# Nanobody replacements against a Streptomycetaceae carrier domain-containing protein

The target is a carrier domain-containing protein from Streptomycetaceae, possibly a single domain of it.

Target sequence: MSSTVLPGRAEVVAMLAAFGQRAPESVPDSLGSLELTWLTAEFEQRYGIELDLSDEQFAAVRTVDDAVAVLGAAVLAALPERGTAPEPGGVARS

Starting nanobody (VHH), numbered sequentially along the chain: EVQLVESGGGVVQPGGSLRLSCAASGFTISTKALYWYRQAAGIERELIAAILGSGLSSYVDSVKGRFTISRDNSENTMYLQMNSLRAEDTGLYYCARHTRSLSPPPEFPEDYMSWGQGTLVTVSS

Here is the predicted structure of the unmutated complex.
């Protein structure tokens, strides 16, 4: 059980839905720079890492699918080869 | 105890400039995403600027080219330099950070963020 679970499209949509106070089905596919910046910070906090996206990488992300791919790859590059962080929240099954 | 204290607000004429400060305590800002929001009377808070731990920053279109977010890690303080101010920039300005990573999402953005008290900016002719 050493695999890292990366957010997929559905989870990224859920994050953006929370940010925009809207239903997940109402989240637009296009991303603005503030939305992407917010999402990047959410990934950093979730995994306890610092993501160093270049300006070019940042500008290339235009859709939710782009964000999933780019942020997922950045997380993998930033995480240790094997370590799994303790589960967030700490109250998984109580 | 995490605290954020905004300062630097005031009354200026259109075209004027202000620099807002957000002094942080209870955490080190150097690796954290930080945000500026503003709230005009009768309207919900609007995210206007963000800066990542890397220094990468983003802005809402209405302030791009006029506002600059920055941080000074040695002072544990974030800034918002506001130039070419317009009447529509009038409002209460807050700095903010994430309180924690949440899943599932909270119902309101303010429950998701840790906020300061705000500093008032009034742009009037």
């Amino acid at each position: 059980m050493s695999s890292t679970v990366l957010p997929g499209r559905a989870e990224v949509v859920a994050m953006l839905a929370a940010f925009g106070q809207r239903a997940p089905e109402s989240v637009p596919d296009s991303l603005g720079s503030l939305e992407l910046t917010w999402l990047t910070a959410e990934f950093e906090q979730r995994y306890g890492i610092e993501l160093d996206l270049s300006d070019e990488q940042f500008a290339a992300v235009r859709t939710v699918d782009d964000a999933v791919a780019v942020l997922g790859a950045a997380v993998l590059a930033a995480l240790p080869e094997r370590g799994t962080a303790p589960e967030p929240g700490g109250v998984a099954r109580s | 105890e995490v605290q954020l204290v905004e300062s630097g607000g005031g009354v200026v004429q259109p075209g004027g400039s202000l620099r807002l400060s957000c002094a942080a305590s209870g955490f080190t800002i150097s690796t954290k995403a930080l945000y500026w929001y503003r709230q005009a009377a009768g309207i919900e808070r609007e995210l206007i600027a963000a800066i990542l731990g890397s220094g990468l920053s983003s802005y809402v279109d209405s302030v791009k080219g006029r506002f600059t977010i920055s941080r000074d890690n040695s002072e544990n303080t974030m800034y918002l330099q506001m130039n070419s101010l317009r009447a529509e920039d009038t409002g209460l300005y807050y700095c903010a950070r994430h309180t924690r990573s949440l899943s599932p999402p909270p119902e309101f953005p303010e429950d998701y963020m840790s906020w300061g008290q705000g500093t008032l900016v009034t742009v009037s002719s």

All structures here are computed, so every effect on binding is a prediction and not a measurement.

## S54D

The binder's Ser54, in CDR2, only grazes target Asp52. What happens when it becomes aspartate?

Prediction: The replacement is deleterious in silico, and the starting design remains the baseline. The candidate has no reliable modelled pose, but a new negative charge near target Asp52 and Glu50 could plausibly cause repulsion.

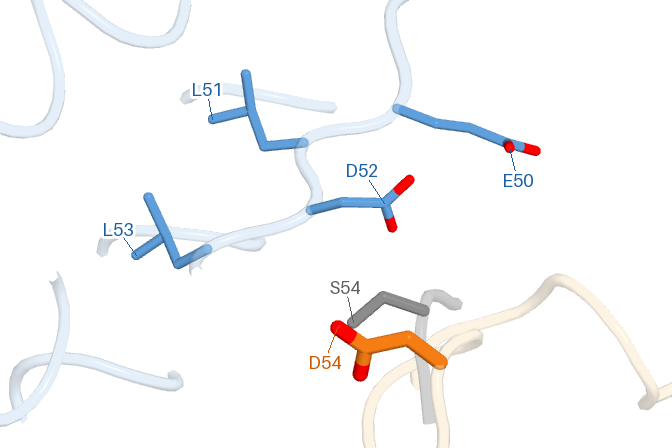
S54D beside target Glu50, Leu51, Asp52 and Leu53, with the old side chain in gray, the new one in orange and target residues in blue. Only one of the repeated predictions is pictured each time, with dashes for its possible hydrogen bonds; the text counts only contacts that most of the models share.

## H98M

His98, in the binder's CDR3, rests against target Trp38, Ala41 and Gln45. How does methionine fare there?

Prediction: This candidate is expected to bind more weakly and is set aside. Its placement on the target is uncertain. A flexible, nonpolar chain may be a poor substitute for a compact, polar ring on this partly polar helix.

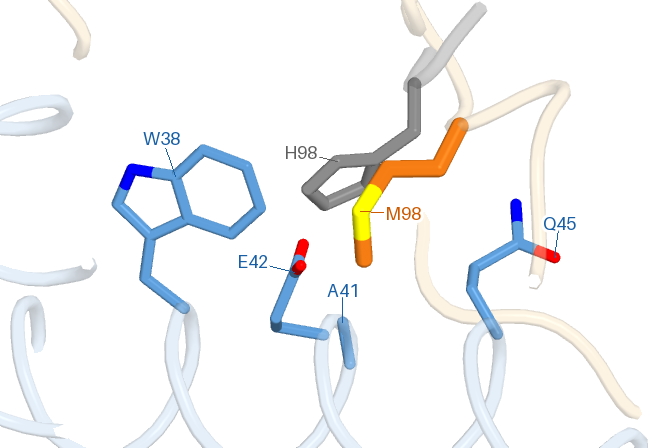
H98M with target Trp38, Ala41, Glu42 and Gln45.

## L52V

The binder's Leu52, in CDR2, contacts target Thr37 and Phe58. What does valine do in its place?

Prediction: The candidate underperforms in silico, so leucine stays. No dependable pose emerges. Valine is also hydrophobic but is shorter, and may not reach the surface that leucine covers.

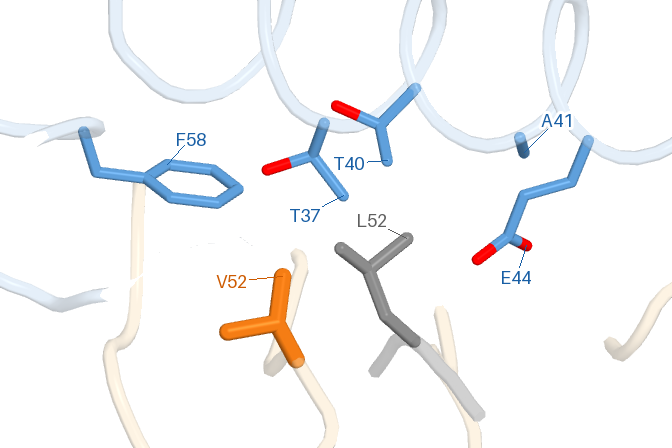
L52V among target Thr37, Thr40, Ala41, Glu44 and Phe58.

## G53R

Gly53, in the binder's CDR2, makes no lasting contact with the target. What follows from putting arginine there?

Prediction: The replacement is predicted to be neutral and is not kept. Arg53 lies against target Glu44 and Glu50, forms a salt bridge with Glu44 and hydrogen-bonds to the backbone of Ile49. Binder His98 also gains packing and a hydrogen bond with target Glu42. The cost of immobilizing and desolvating a long, charged side chain may cancel these gains.

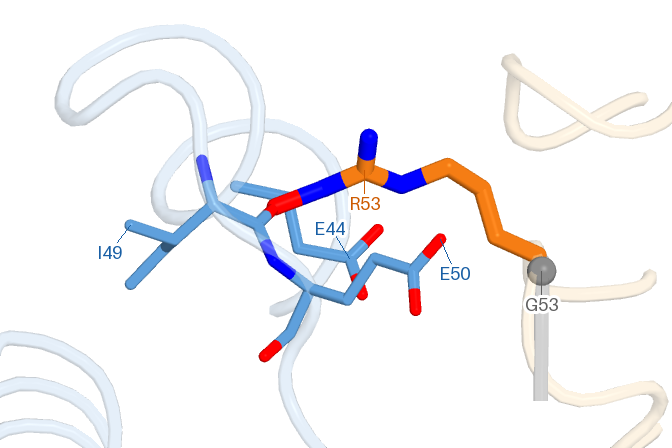
G53R with target Glu44, Ile49 and Glu50.

## S101T

The binder's Ser101, in CDR3, brushes target Gln45. How does threonine compare?

Prediction: The candidate performs about the same in silico, and the baseline is unchanged. Thr101 hydrogen-bonds to target Glu42 and Gln45, while binder His98 again gains packing and a hydrogen bond with Glu42. Such bonds may simply replace those the same groups make with water.

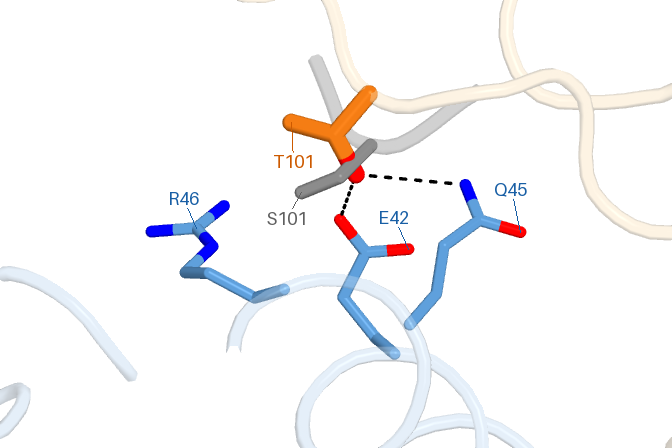
S101T near target Glu42, Gln45 and Arg46.

## H98F

What if the binder's His98, which sits against target Trp38, Ala41 and Gln45, becomes phenylalanine?

Prediction: Weaker binding is predicted, and histidine stays. The candidate cannot be placed with confidence. Together with the methionine result, this suggests that hydrophobic bulk cannot stand in for histidine's shape and polarity.

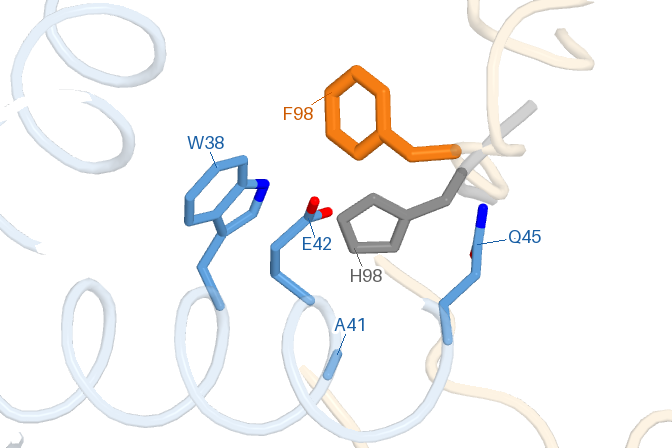
H98F laid onto the baseline's pose, with target Trp38, Ala41, Glu42 and Gln45.

## P109I

Pro109, in the binder's CDR3, has no consistent partner on the target. What is the effect of isoleucine?

Prediction: The modelled interface improves, and this candidate becomes the baseline. Ile109 settles against target Gln21 and Trp38. Elsewhere, binder Thr31 gains contact with target Glu50, and binder His98 with target Glu42. The branched side chain probably extends the hydrophobic cover around Trp38, and removing proline may also let the loop adjust.

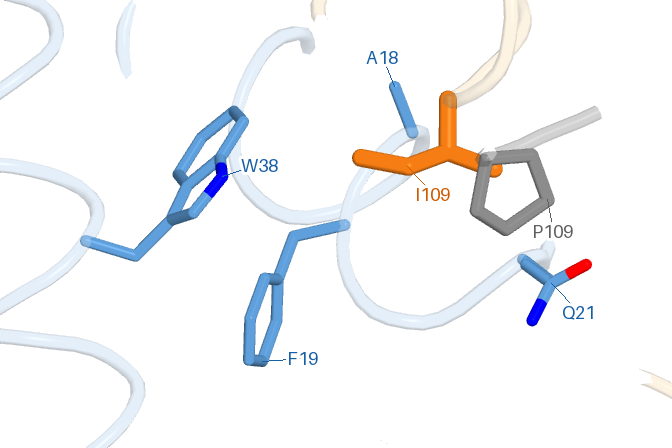
P109I with target Ala18, Phe19, Gln21 and Trp38.

## H98F on the P109I baseline

Binder His98 now contacts target Trp38, Ala41 and Glu42, and hydrogen-bonds to Glu42. How does phenylalanine fare in this setting?

Prediction: The replacement is again predicted to be deleterious and is dropped. Phe98 meets target Phe19 and Trp38 but cannot keep the hydrogen bond. The backbones of binder Arg100 and Leu102 bond to target Gln45 and Glu42, respectively, and Leu102 reaches Trp38. However, binder Tyr112 loses its packing against target Trp38 and Glu42, and binder Thr31 leaves target Glu50. The rearrangement apparently costs more than it returns.

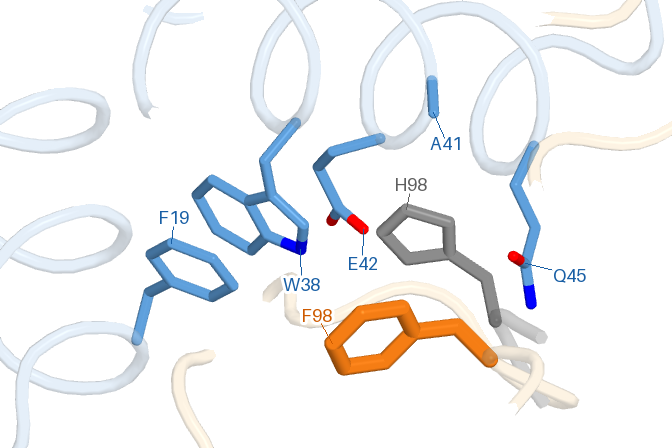
H98F with target Phe19, Trp38, Ala41, Glu42 and Gln45.

## S58W

The binder's Ser58, in CDR2, nestles against target Ser33 and Leu34, hydrogen-bonding to the Ser33 backbone and to Thr37. What does tryptophan do here?

Prediction: The candidate is predicted to bind far more weakly, so serine is retained. No trustworthy pose is found. The large indole probably crowds a closely fitting site while removing the hydroxyl that bonds to the target helix.

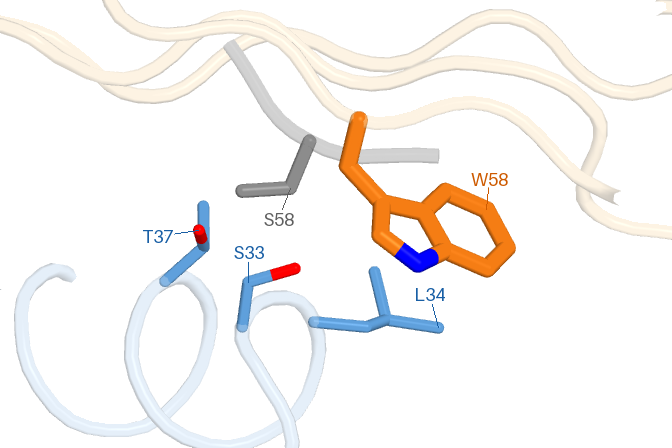
S58W beside target Ser33, Leu34 and Thr37.

## Y112V

Tyr112, in the binder's CDR3, lies across target Ala18, Trp38 and Glu42. What happens with valine?

Prediction: This candidate underperforms severely in silico and is not carried forward. Its binding arrangement is unresolved. Valine likely lacks the reach and broad aromatic face with which tyrosine spans this patch.

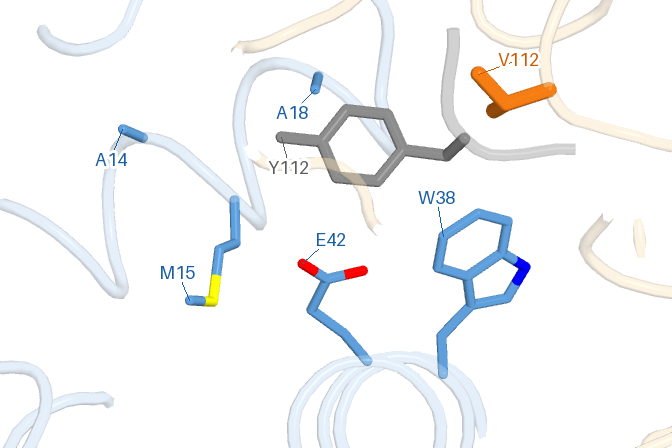
Y112V with target Ala14, Met15, Ala18, Trp38 and Glu42.

## T31G

The binder's Thr31, in CDR1, leans on target Glu50. What comes of replacing it with glycine?

Prediction: The replacement is predicted to be beneficial and joins P109I in the baseline. Gly31 only skims target Glu44 and Glu50, so the contacts do not explain the gain. Glycine may relieve crowding or allow a more comfortable loop conformation.

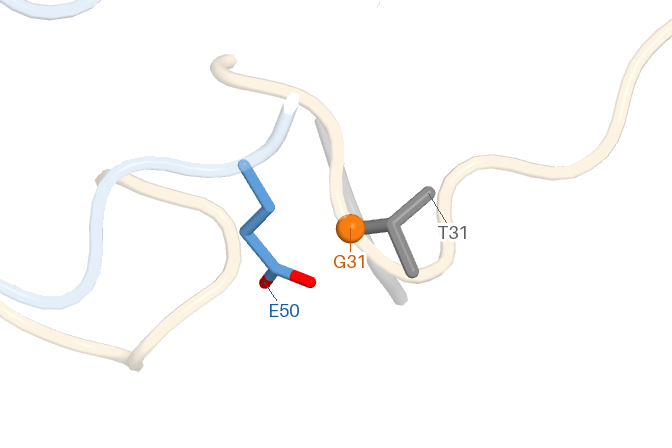
T31G next to target Glu50.

## I109L

In the current baseline, binder Ile109 contacts target Phe19 and Trp38. How does its isomer leucine compare?

Prediction: Modelled binding is essentially unchanged, and isoleucine stays. Leu109 instead touches target Ala18 and Gln21, and the backbone of binder Arg45 gains a hydrogen bond to Gln21. The position seems to accept either branched hydrophobic side chain, trading one set of contacts for another.

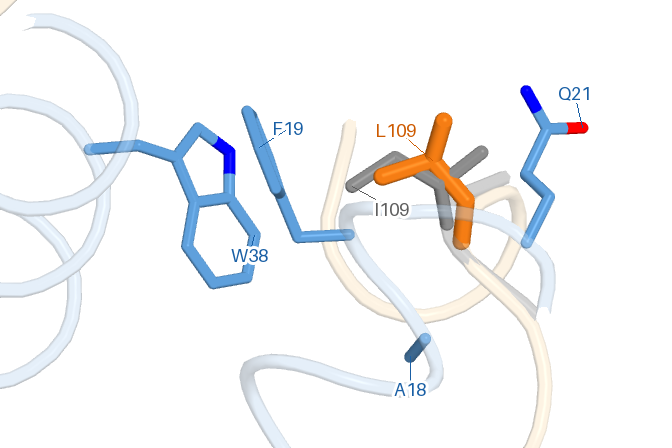
I109L among target Ala18, Phe19, Gln21 and Trp38.

## S58Y

Binder Ser58 still sits against target Ser33 and Leu34, with hydrogen bonds to the Ser33 backbone and Thr37. What if it becomes tyrosine?

Prediction: A strongly deleterious effect is predicted, and the baseline stands. As with tryptophan, the complex cannot be modelled reliably. Tyrosine has a hydroxyl, but carries it at the end of a bulky ring, probably too far out to reproduce serine's bonds.

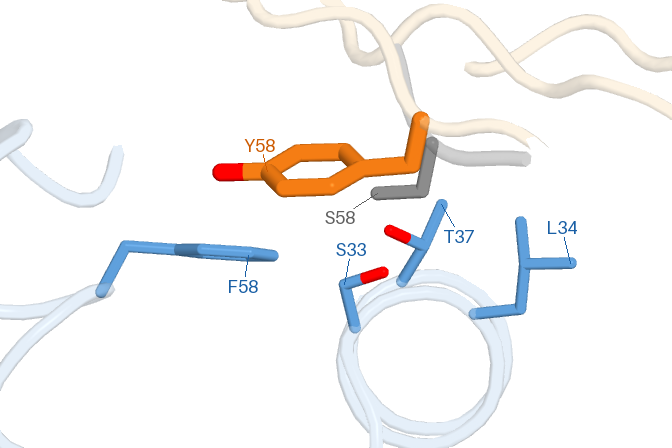
S58Y with target Ser33, Leu34, Thr37 and Phe58.

## H98D

Binder His98 now touches target Trp38, Ala41, Glu42 and Gln45, and hydrogen-bonds to Glu42. What is the effect of aspartate?

Prediction: The modelled interface deteriorates sharply, so histidine is kept. Asp98 places a negative charge close to target Glu42. The backbone of binder Thr99 loses its bond to target Gln45, and binder Ser101 loses its bond to target Glu42 and its contact with Arg46. Binder Leu52 does gain contact with target Thr40, but repulsion and the loss of the ring's packing likely dominate.

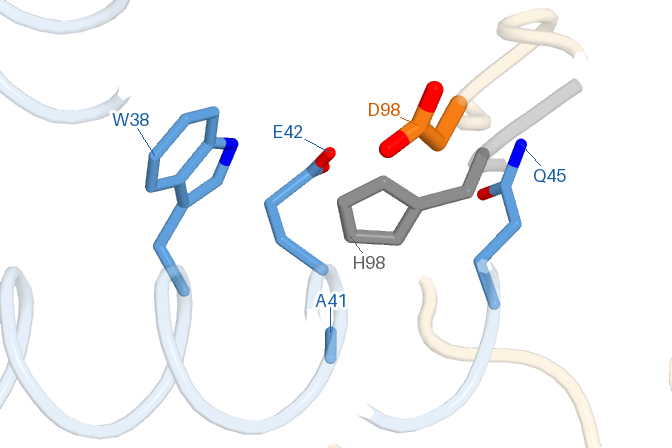
H98D beside target Trp38, Ala41, Glu42 and Gln45.

## Y59F

The binder's Tyr59, in CDR2, has only glancing contact with target Leu34. What happens when phenylalanine takes its place, removing the hydroxyl?

Prediction: The candidate is expected to bind more weakly and is not adopted. Phe59 remains at the fringe of target Ser33 and Leu34, so direct contacts offer no clear explanation. The hydroxyl may help support the binder's own structure.

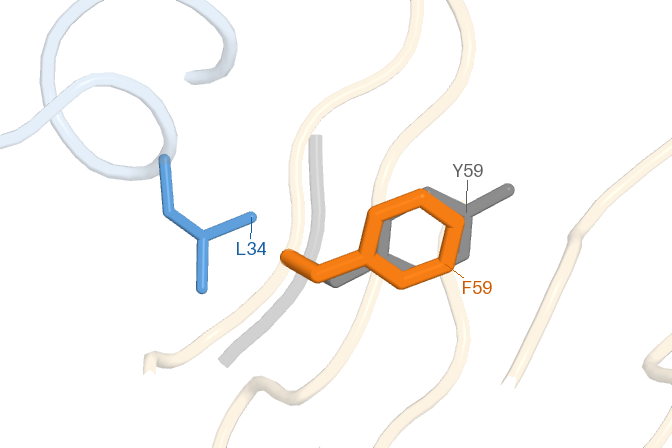
Y59F near target Leu34.

## Y59V

How does valine fare in place of binder Tyr59, which lightly touches target Leu34?

Prediction: It also underperforms in silico, leaving tyrosine in place. Val59 scarcely reaches target Ser33 and Leu34. Binder Leu52 gains contact with target Thr40, but binder Pro105 separates from target Glu11, and binder Tyr112 from target Trp38 and Glu42. These distant changes suggest that Tyr59 helps set how the binder sits on the target.

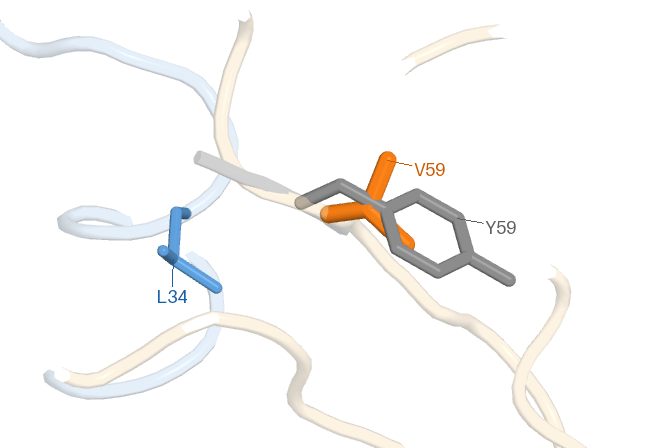
Y59V near target Leu34.

## L56R

Leu56, in the binder's CDR2, rests on target Phe58. What does arginine do there?

Prediction: This candidate is predicted to bind more tightly and becomes the baseline. Arg56 keeps the contact with target Phe58, adding a salt bridge to Asp55 and a hydrogen bond to the backbone of Leu53. Its aliphatic stem probably takes over leucine's packing, while its charged tip reaches polar partners that leucine cannot use.

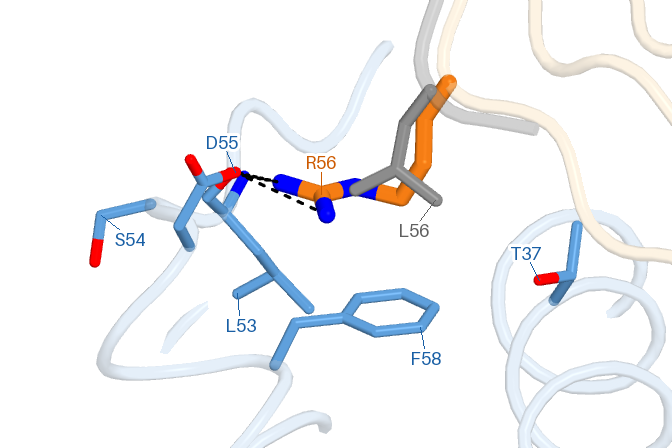
L56R with target Thr37, Leu53, Ser54, Asp55 and Phe58.

## Y112E

Binder Tyr112 still spans target Ala18, Trp38 and Glu42. What follows if it becomes glutamate?

Prediction: Much weaker binding is predicted, and the replacement is discarded. Glu112 sits near the similarly charged target Glu42, and binder Ile109 loses contact with target Gln21. Repulsion probably contributes, but uncharged valine also does very poorly here, which points to the lost aromatic ring as a shared cause.

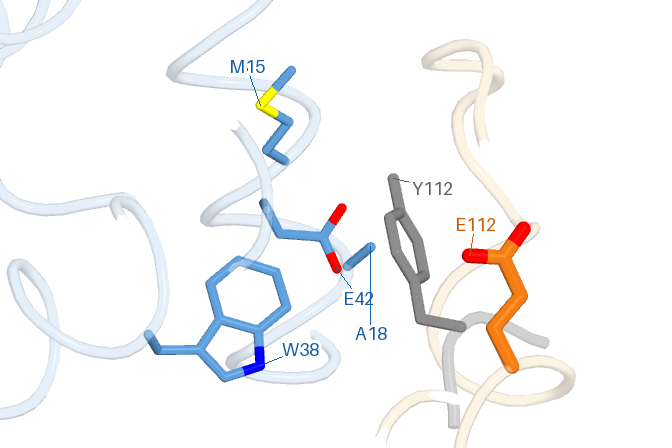
Y112E with target Met15, Ala18, Trp38 and Glu42.

## T31G/L56R/P109I

The best candidate in the series carries T31G/L56R/P109I. It far outperforms the starting design in silico, although confidence in its modelled interface is only moderate.

Final sequence: EVQLVESGGGVVQPGGSLRLSCAASGFTISGKALYWYRQAAGIERELIAAILGSGRSSYVDSVKGRFTISRDNSENTMYLQMNSLRAEDTGLYYCARHTRSLSPPPEFIEDYMSWGQGTLVTVSS

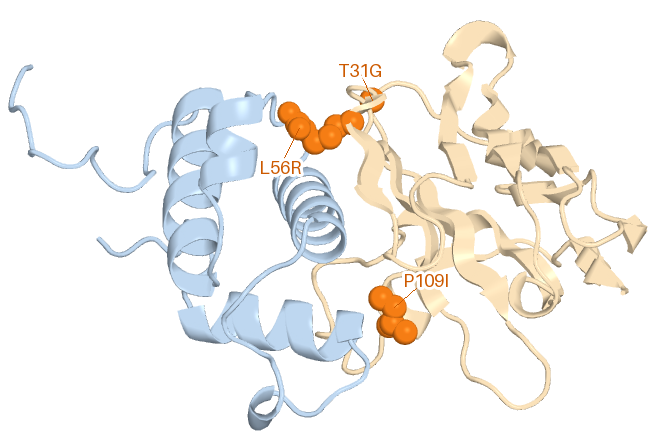
The whole final complex, with the target in pale blue, the binder in pale orange and the side chains that differ from the start as orange spheres.

## What does this target want from a binder?

The predictions favor hydrophobic and aromatic cover around target Trp38, supplied by binder Tyr35, His98, Ile109 and Tyr112. Position 109 does about equally well with isoleucine or leucine, and position 112 strongly prefers tyrosine to valine or glutamate. At position 98, histidine outperforms methionine, phenylalanine and aspartate, probably because it can both pack against the helix and hydrogen-bond to target Glu42. Nearby, binder framework residue Leu47 covers target Phe19 and Leu34, though neither it nor Tyr35 is varied here.

In CDR2, the predictions favor a small hydrogen-bonding serine at 58, facing target Ser33 and Thr37, and the reach of leucine at 52, against target Thr37, Thr40 and Ala41. Arginine at 56 suits the mixed surface of target Phe58 and Asp55. Binder Tyr59 and, in CDR1, Gly31 are also preferred despite making little direct contact.

The models disfavor bulky rings at binder position 58, loss of the ring at 112, and acidic side chains at 54, 98 or 112, all near target carboxylates. Extra polar contacts alone do not ensure tighter predicted binding, as G53R and S101T show.